The target is the lipopolysaccharide export system ATP-binding protein LptB from Bacillota.

Target sequence: MIELVNINKSYGDRVILKDFNLDIGKGEIIGLLAPNAEGKSTLLKILGGHITFDSGEYFFNGEDFYYKHKELIGYMNDTPIIPKGWKAIDGIEYYKEYFKTFNYDKCIDMLKYFKIDLNRKIKTFSKGENEKYHLALALSIDGSLYIMDEPLAAIDLIAREEIIKMIIDNFSLESTIIISSHLVSDIEKMLDRVILLKDGKIICNKLVEDLRVEGKSVVDLYKEVYGNV

Starting minibinder sequence: SRKHKLLKIANEFINFLDDNGYDEDDLTDVILNSNDGTFFEALKDNFPDDRVEDFIQEFLDEGFSEKDVYSLFKQLVDDWQ

Folding the sequences together gives this model.
Amino acid sequence: MIELVNINKSYGDRVILKDFNLDIGKGEIIGLLAPNAEGKSTLLKILGGHITFDSGEYFFNGEDFYYKHKELIGYMNDTPIIPKGWKAIDGIEYYKEYFKTFNYDKCIDMLKYFKIDLNRKIKTFSKGENEKYHLALALSIDGSLYIMDEPLAAIDLIAREEIIKMIIDNFSLESTIIISSHLVSDIEKMLDRVILLKDGKIICNKLVEDLRVEGKSVVDLYKEVYGNV
Amino acid sequence: SRKHKLLKIANEFINFLDDNGYDEDDLTDVILNSNDGTFFEALKDNFPDDRVEDFIQEFLDEGFSEKDVYSLFKQLVDDWQ
């Protein structure tokens, strides 16, 4: 589904990705795990088509990546930015207008499930409410790739469980979900595959089931590579 | 809608800044050192790239005044605080 070939990305003299290679199939929930400052967000932004890369090739479903492929990508973070003075319904209508693949009714249903009042201004949302709002927007894109950058950071346990359940309930074997996190123990149980990023390269790409056969958890693997979490 | 179109162009500009290694603090500094009559000039002065003028022209071509654009970016910057 997704192939990166010799991708390079730098900001001035600071190298973020160097000859970076990645090949992702469909039908998996993939954890992209690393400490902060290892380039997780830059990689996710490249995959989402939000920033360019300096050299290399990006293939999406066997084609060179181009702007219309973004219609198949649900991206959960602060992009696109919605002014916090808007009501939640205004942001949903923005998505409806500018994302051809956006399922309005699905988004409304998900936000009703989360008990989020659409007439409230976004600036009144708790951190957990804000994460649920952006999750609903991203999952309502009818696409094949979903990218979630730190979806559980700085929210309480109950909200984390609700978000994890919504992700699992909306997973399809025809799509792939990539979740970045440093909260390894919280997301481990939903992952099919773990990818560890270090020094601008993939240093591990393993099925979680293979780790279980070896008697290891994802937390164990993370600690072996990065030390204690 | 008109406010949606303004936001769409603004998001494209913010993505452009990010792609060129500029962050929220860089845009915040421009907002703090400009106003609704000087913003476009401040953008060109602080982000020296030909694409900046193209974005400014896109805002103008879609019928948005410098005041409209400044007001939106100020709101976004205030949200980051």
């Amino acid at each position: 589904m997704i192939e990166l070939v010799n991708i390079n990305k730098s900001y001035g003299d600071r190298v973020i990705l160097k000859d970076f290679n990645l090949d992702i199939g469909k039908g998996e929930i993939i954890g992209l795990l690393a400490p902060n400052a290892e380039g997780k967000s830059t990689l996710l932004k490249i995959l989402g088509g939000h920033i360019t890369f300096d050299s290399g090739e990006y293939f999406f479903n066997g084609e060179d990546f181009y702007y219309k492929h973004k219609e198949l990508i649900g991206y959960m973070n602060d992009t696109p930015i919605i002014p916090k003075g808007w009501k939640a319904i205004d942001g949903i209508e923005y998505y409806k207008e500018y994302f051809k693949t956006f399922n309005y009714d699905k988004c409304i249903d998900m936000l009703k499930y989360f008990k989020i009042d659409l007439n409230r201004k976004i600036k009144t949302f708790s951190k957990g409410e804000n994460e649920k709002y952006h999750l609903a927007l991203a999952l309502s894109i009818d696409g094949s790739l979903y990218i979630m950058d730190e979806p559980l950071a700085a929210i309480d346990l109950i909200a984390r469980e609700e978000i994890i359940k919504m992700i699992i309930d909306n997973f399809s074997l025809e799509s792939t979900i990539i979740i970045s996190s440093h909260l390894v123990s919280d997301i481990e149980k939903m992952l099919d595959r773990v990818i560890l990023l270090k020094d601008g390269k993939i240093i591990c790409n393993k099925l979680v089931e293979d780790l279980r056969v070896e008697g290891k958890s994802v937390v164990d693997l993370y600690k072996e590579v990065y030390g204690n979490v | 809608s008109r406010k949606h179109k303004l936001l769409k162009i603004a998001n494209e500009f913010i993505n452009f800044l990010d792609d060129n290694g500029y962050d929220e603090d860089d845009l915040t500094d421009v907002i703090l050192n400009s106003n609704d009559g000087t913003f476009f000039e401040a953008l060109k002065d602080n982000f020296p790239d030909d694409r900046v003028e193209d974005f400014i022209q896109e805002f103008l071509d879609e019928g948005f005044s410098e005041k409209d654009v400044y007001s939106l970016f100020k709101q976004l910057v205030d949200d980051w605080q």

All structures and binding effects described here are computed predictions, not measurements.

The first round applies K5→V/K8→E/D18→Y to the starting binder's first helix. K5 and K8 contact target Y98, K8 also touches target Y94, and D18 forms a salt bridge with target K45. With these mutations, predicted recognition deteriorates sharply, and the starting design remains the current lead. No reliable bound structure emerges, and the loss cannot be assigned to any one mutation.

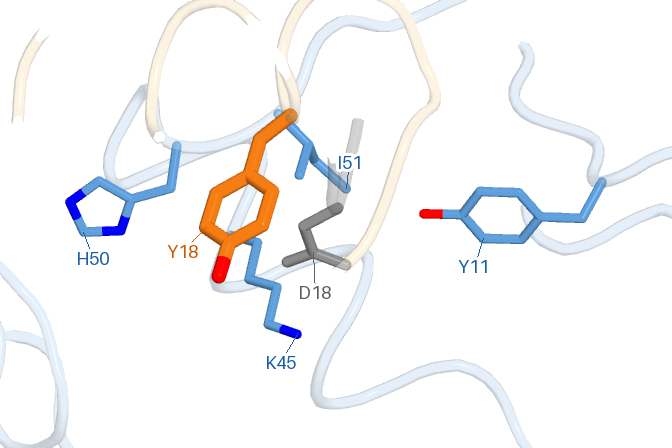
D18→Y is shown with target Y11, K45, H50 and I51 (old side chain gray, new orange, target blue). Throughout, dashed lines are the polar contacts of just the one model drawn; the text goes by what most predictions agree on, which may be fewer bonds.

Round 2 tests D79→E in helix 5, where the aspartate touches target K84 and hydrogen-bonds to its backbone. With glutamate in place, predicted binding falls, so D79 stays. E79 additionally reaches target P83 and the G85 backbone, but binder Q75 loses contact with P83. The longer side chain may disturb the local fit.

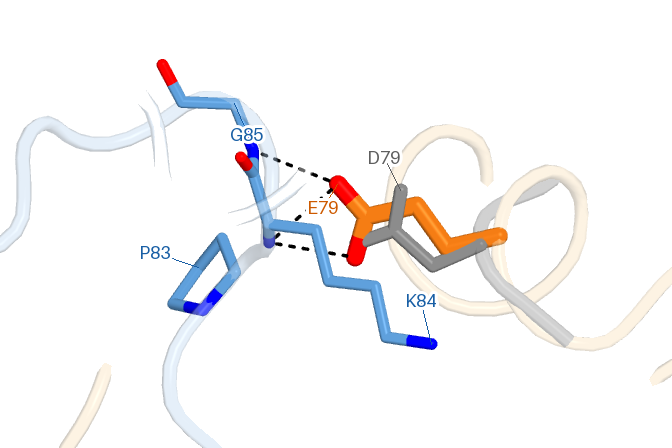
D79→E is shown with target P83, K84 and G85.

Round 3 makes L7→N in helix 1, replacing a leucine nestled among target I82, P83, W86 and Y94. Against the current lead, the variant loses heavily on predicted affinity and is dropped. Its placement on the target becomes uncertain, probably because a polar amide suits this hydrophobic patch poorly.

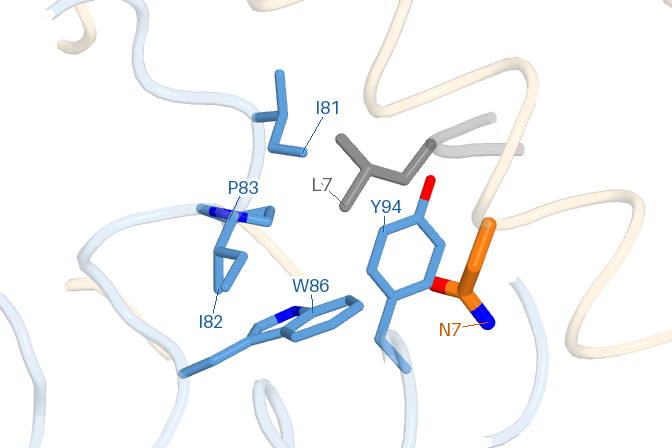
L7→N is shown with target I81, I82, P83, W86 and Y94.

In round 4, K8→H replaces the lysine lying against target Y94 and Y98. The mutation improves computed affinity and is carried forward. H8 touches both tyrosines, although binder L7 loses contact with target I82. A compact aromatic ring may fit them better than a flexible, charged chain.

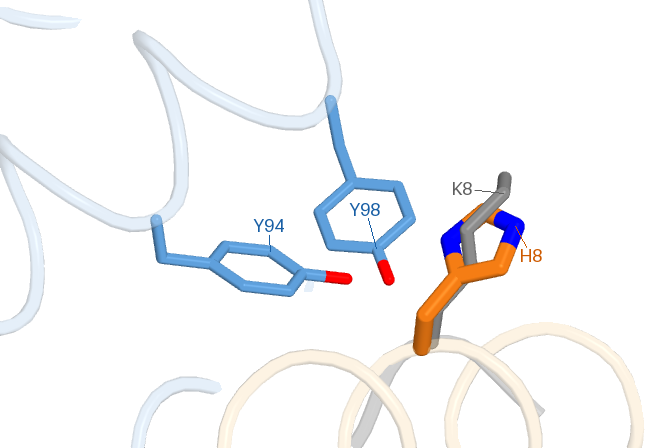
K8→H is shown with target Y94 and Y98.

Round 5 introduces N11→D in helix 1, where the asparagine meets target P80 and I81 and hydrogen-bonds to the I81 backbone. The mutation is predicted to render the binder far less potent and is rejected. D11 keeps the hydrogen bond and the P80 contact but no longer packs against I81. The cost of partly burying a charge is a plausible cause.

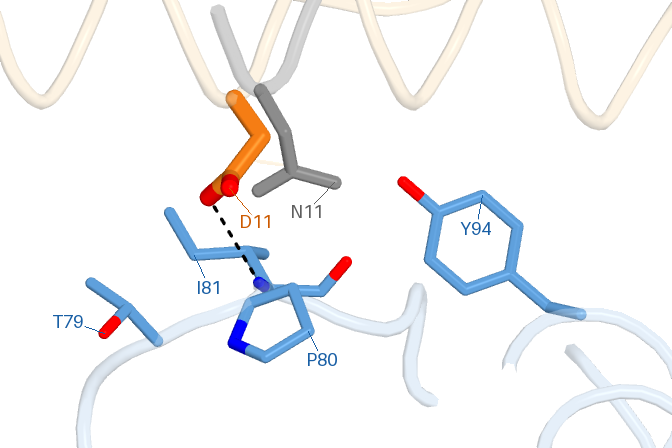
N11→D is shown with target T79, P80, I81 and Y94.

Round 6 tests D18→Q, removing the aspartate that pairs with target K45 and touches target I51. Calculations indicate a roughly neutral effect on complex formation, and D18 stays. Q18 makes only a backbone hydrogen bond to target Y11. Binder N11 and I14 lose some packing, while binder N11 and W80 gain hydrogen bonds to target Y94 and P80, respectively, which may compensate.

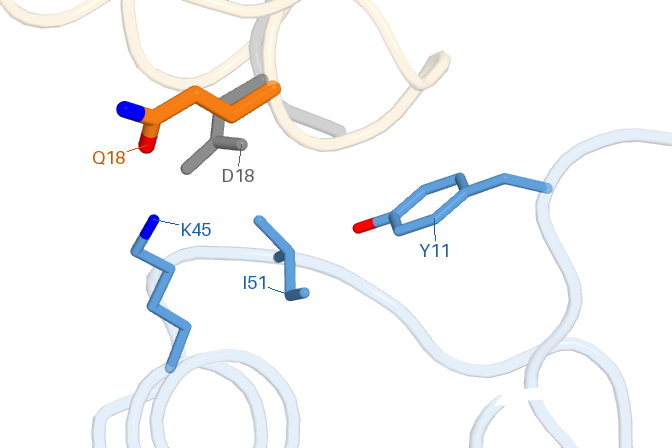
D18→Q is shown with target Y11, K45 and I51.

In round 7, S1→V alters the binder's N-terminal residue, whose backbone hydrogen-bonds to target E97. Predicted recognition continues essentially unaltered, and the current lead stands. V1 keeps the bond, presumably because it needs no particular side chain.

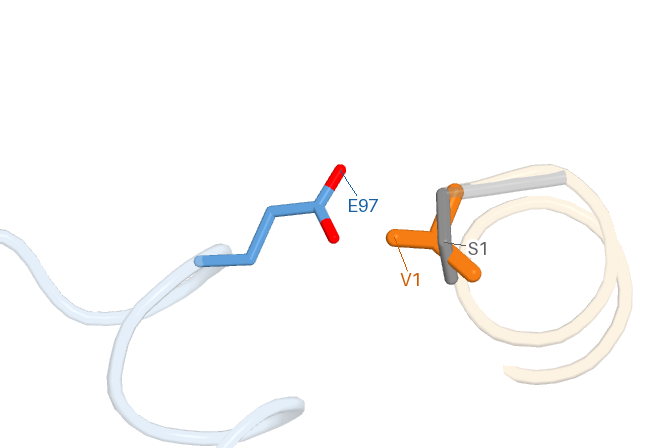
S1→V is shown with target E97.

Round 8 makes N15→L in helix 1, where the asparagine only grazes target H50, I51 and T79. With leucine in place, predicted binding rises, and the variant becomes the current lead. L15 rests against H50 and T79, and this added nonpolar contact likely outweighs the lost packing between binder N11 and target I81.

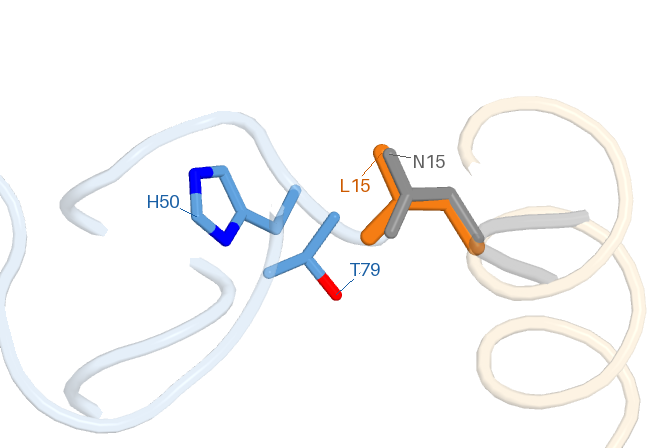
N15→L is shown with target H50 and T79.

Round 9 tests D18→S. The aspartate contacts target Y11, K45 and I51 but also sits near the like-charged target D78. The variant roughly ties with the current lead on predicted affinity and is not adopted. S18 keeps the backbone bond to Y11 and hydrogen-bonds to K45, while binder N11 regains its packing against target I81. Reduced repulsion may help offset the lost salt bridge.

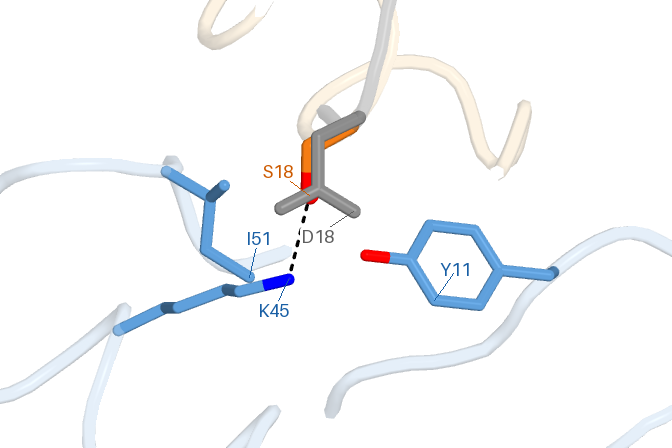
D18→S is shown with target Y11, K45 and I51.

In round 10, G21→V changes a loop glycine after helix 1 that lightly brushes target Y11. The mutation compromises computed affinity and is discarded. V21 does pack against Y11, so the contacts do not explain the loss. The loop may need a backbone shape that is difficult for valine.

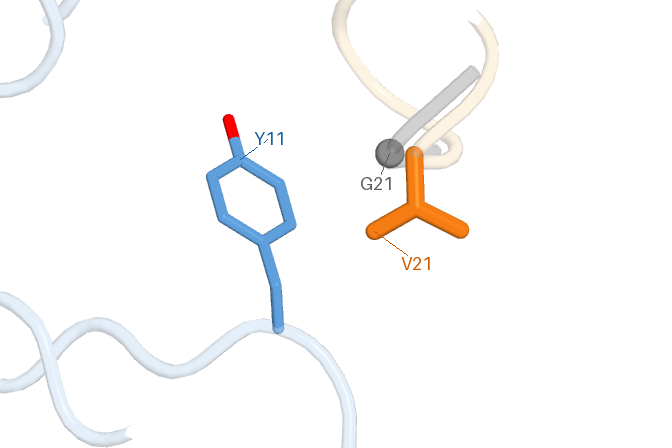
G21→V is shown with target Y11.

Round 11 introduces D79→Y at the aspartate bonded to the backbone of target K84. The mutation is predicted to leave the binder much less potent, so D79 again stays. Y79 lies against target I81 and K84 without that bond, and binder Q75 loses target P83. As with glutamate, a larger side chain appears to fit poorly.

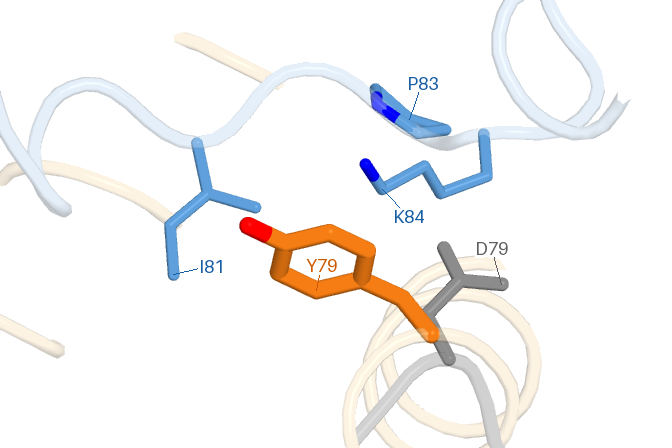
D79→Y is shown with target I81, P83 and K84.

Round 12 combines K3→Y/I14→K/D19→I along helix 1. K3 touches target W86 and pairs with target D90, I14 touches target I81, and D19 pairs with target K9 and hydrogen-bonds to target T52. Calculations indicate that the combination strongly disfavors complex formation, and it is dropped. No dependable binding mode is found. Removing salt bridges and placing a charge beside I81 could both contribute.

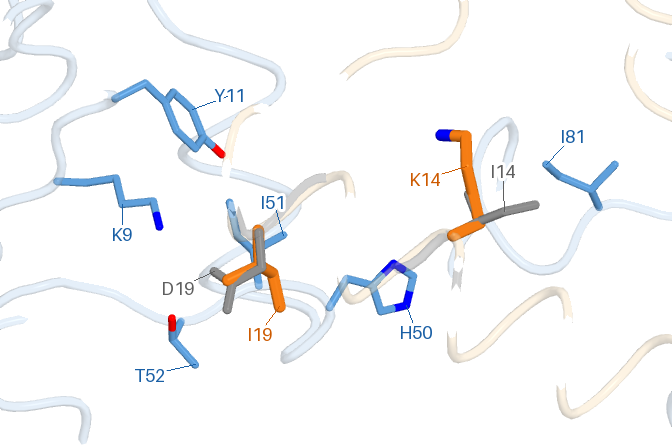
D19→I and I14→K, overlaid on the earlier design's pose, are shown with target K9, Y11, H50, I51, T52 and I81.

Round 13 applies K3→W/H4→N/H8→L. Besides K3 and the tyrosine-facing H8, this replaces binder H4, which contacts target W86, E93, Y94 and Y98 and hydrogen-bonds to target E97. Predicted recognition deteriorates severely, and the current lead stands. The variant cannot be placed reliably. The loss may reflect the missing histidine rings or salt bridge, but their effects are not separated.

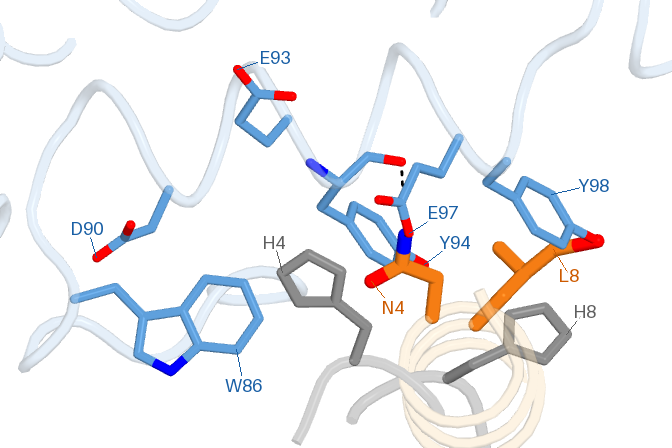
H4→N and H8→L are shown with target W86, D90, E93, Y94, E97 and Y98.

In round 14, L15→Q replaces the leucine resting on target H50 and T79. With glutamine in place, modelled binding falls, so L15 is kept. Q15 hydrogen-bonds to H50 but leaves T79, while binder D18 loses packing and binder D19 loses its salt bridge to target K9. The new polar contacts apparently do not repay these losses.

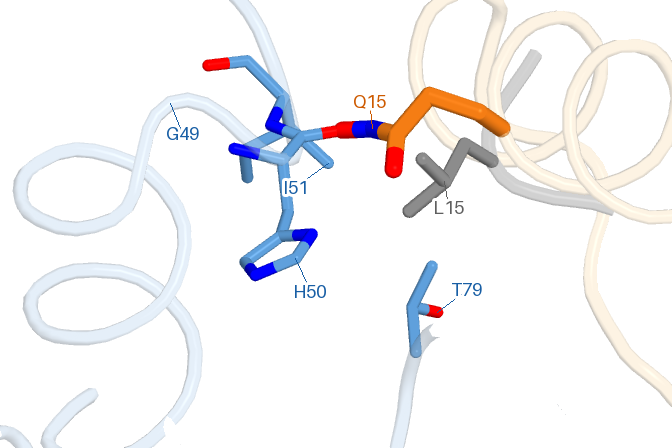
L15→Q is shown with target G49, H50, I51 and T79.

Round 15 combines S1→E/R2→K/E24→F. S1 bonds to target E97 through its backbone, whereas R2 in helix 1 and E24 in helix 2 make no lasting target contact. The variant wins on predicted affinity and becomes the current lead. E1 keeps the backbone bond, K2 remains unengaged, and F24 now meets target I81. This hydrophobic contact is a plausible source of the gain, although no variant isolates it.

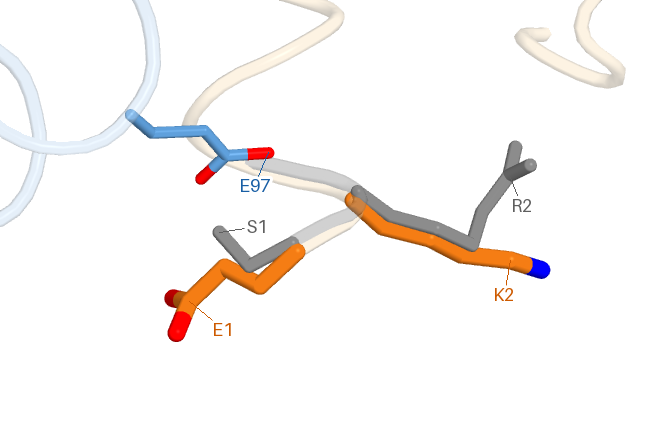
S1→E and R2→K are shown with target E97.

Round 16 tests L15→Y/D19→L/F24→L. L15 touches target H50 and T79, D19 engages target K9, I51 and T52, and F24 touches target I81. Together the mutations greatly compromise computed affinity and are rejected. Y15 keeps H50 and hydrogen-bonds to the target G49 backbone, but L19 only skims I51 and T52, L24 disengages, and binder D18 loses target Y11 and K45. These combined losses probably account for the drop.

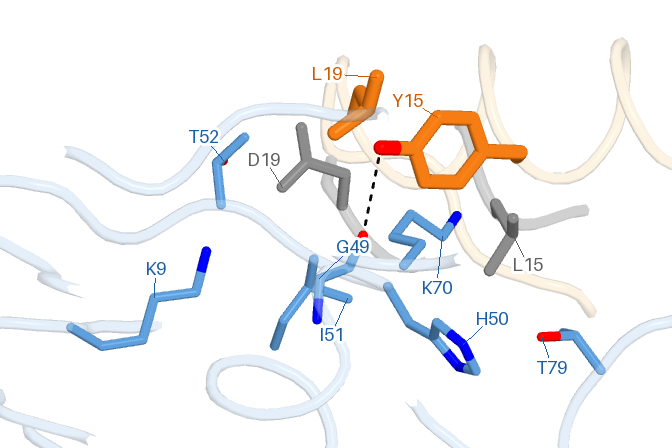
D19→L and L15→Y are shown with target K9, G49, H50, I51, T52, K70 and T79.

In round 17, E1→Y replaces the terminal glutamate whose backbone bonds to target E97. The mutation is predicted to render the binder less potent, and E1 stays. Y1 makes the same bond, so the contacts leave the decline unexplained.

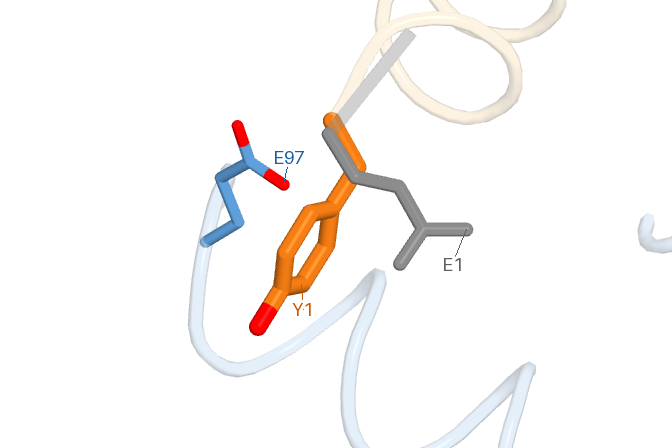
E1→Y is shown with target E97.

The best design overall is the round 15 variant, which carries S1→E/R2→K/K8→H/N15→L/E24→F. It has a confidently modelled interface and is predicted to bind far better than the starting design.

Final sequence: EKKHKLLHIANEFILFLDDNGYDFDDLTDVILNSNDGTFFEALKDNFPDDRVEDFIQEFLDEGFSEKDVYSLFKQLVDDWQ

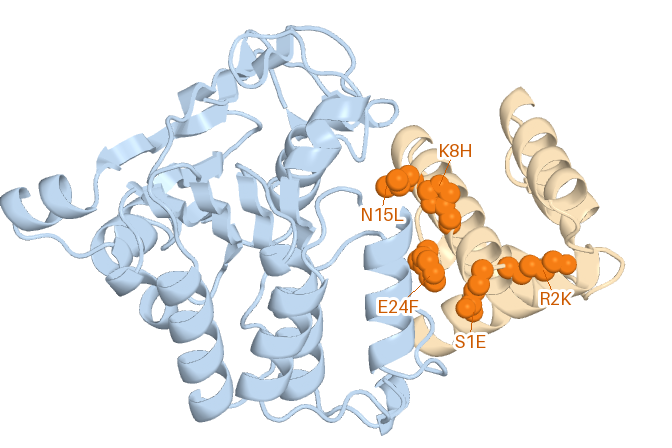
The final complex is shown with the target pale blue, the binder pale orange and side chains that differ from the start as orange spheres.

For LptB, the predictions favor an interface carried mainly by the binder's first helix. Histidines at positions 4 and 8 and a hydrophobic L7 cover the aromatic patch formed by target W86, Y94 and Y98. A neutral N11 bonds to the backbone of target I81, which also meets the nonpolar binder I14 and F24. Against target H50 and T79, leucine at position 15 is preferred to either amide.

Binder K3 and D19 flank this core with salt bridges to target D90 and K9, although they, like H4, I14 and F24, are varied only in combination. Position 18 accepts aspartate, glutamine or serine, whereas position 79 favors a short aspartate bonded to the backbone of target K84. The predictions disfavor a polar residue at binder position 7, a negative charge at 11, larger side chains at 79, valine in place of G21 and tyrosine at the N-terminus.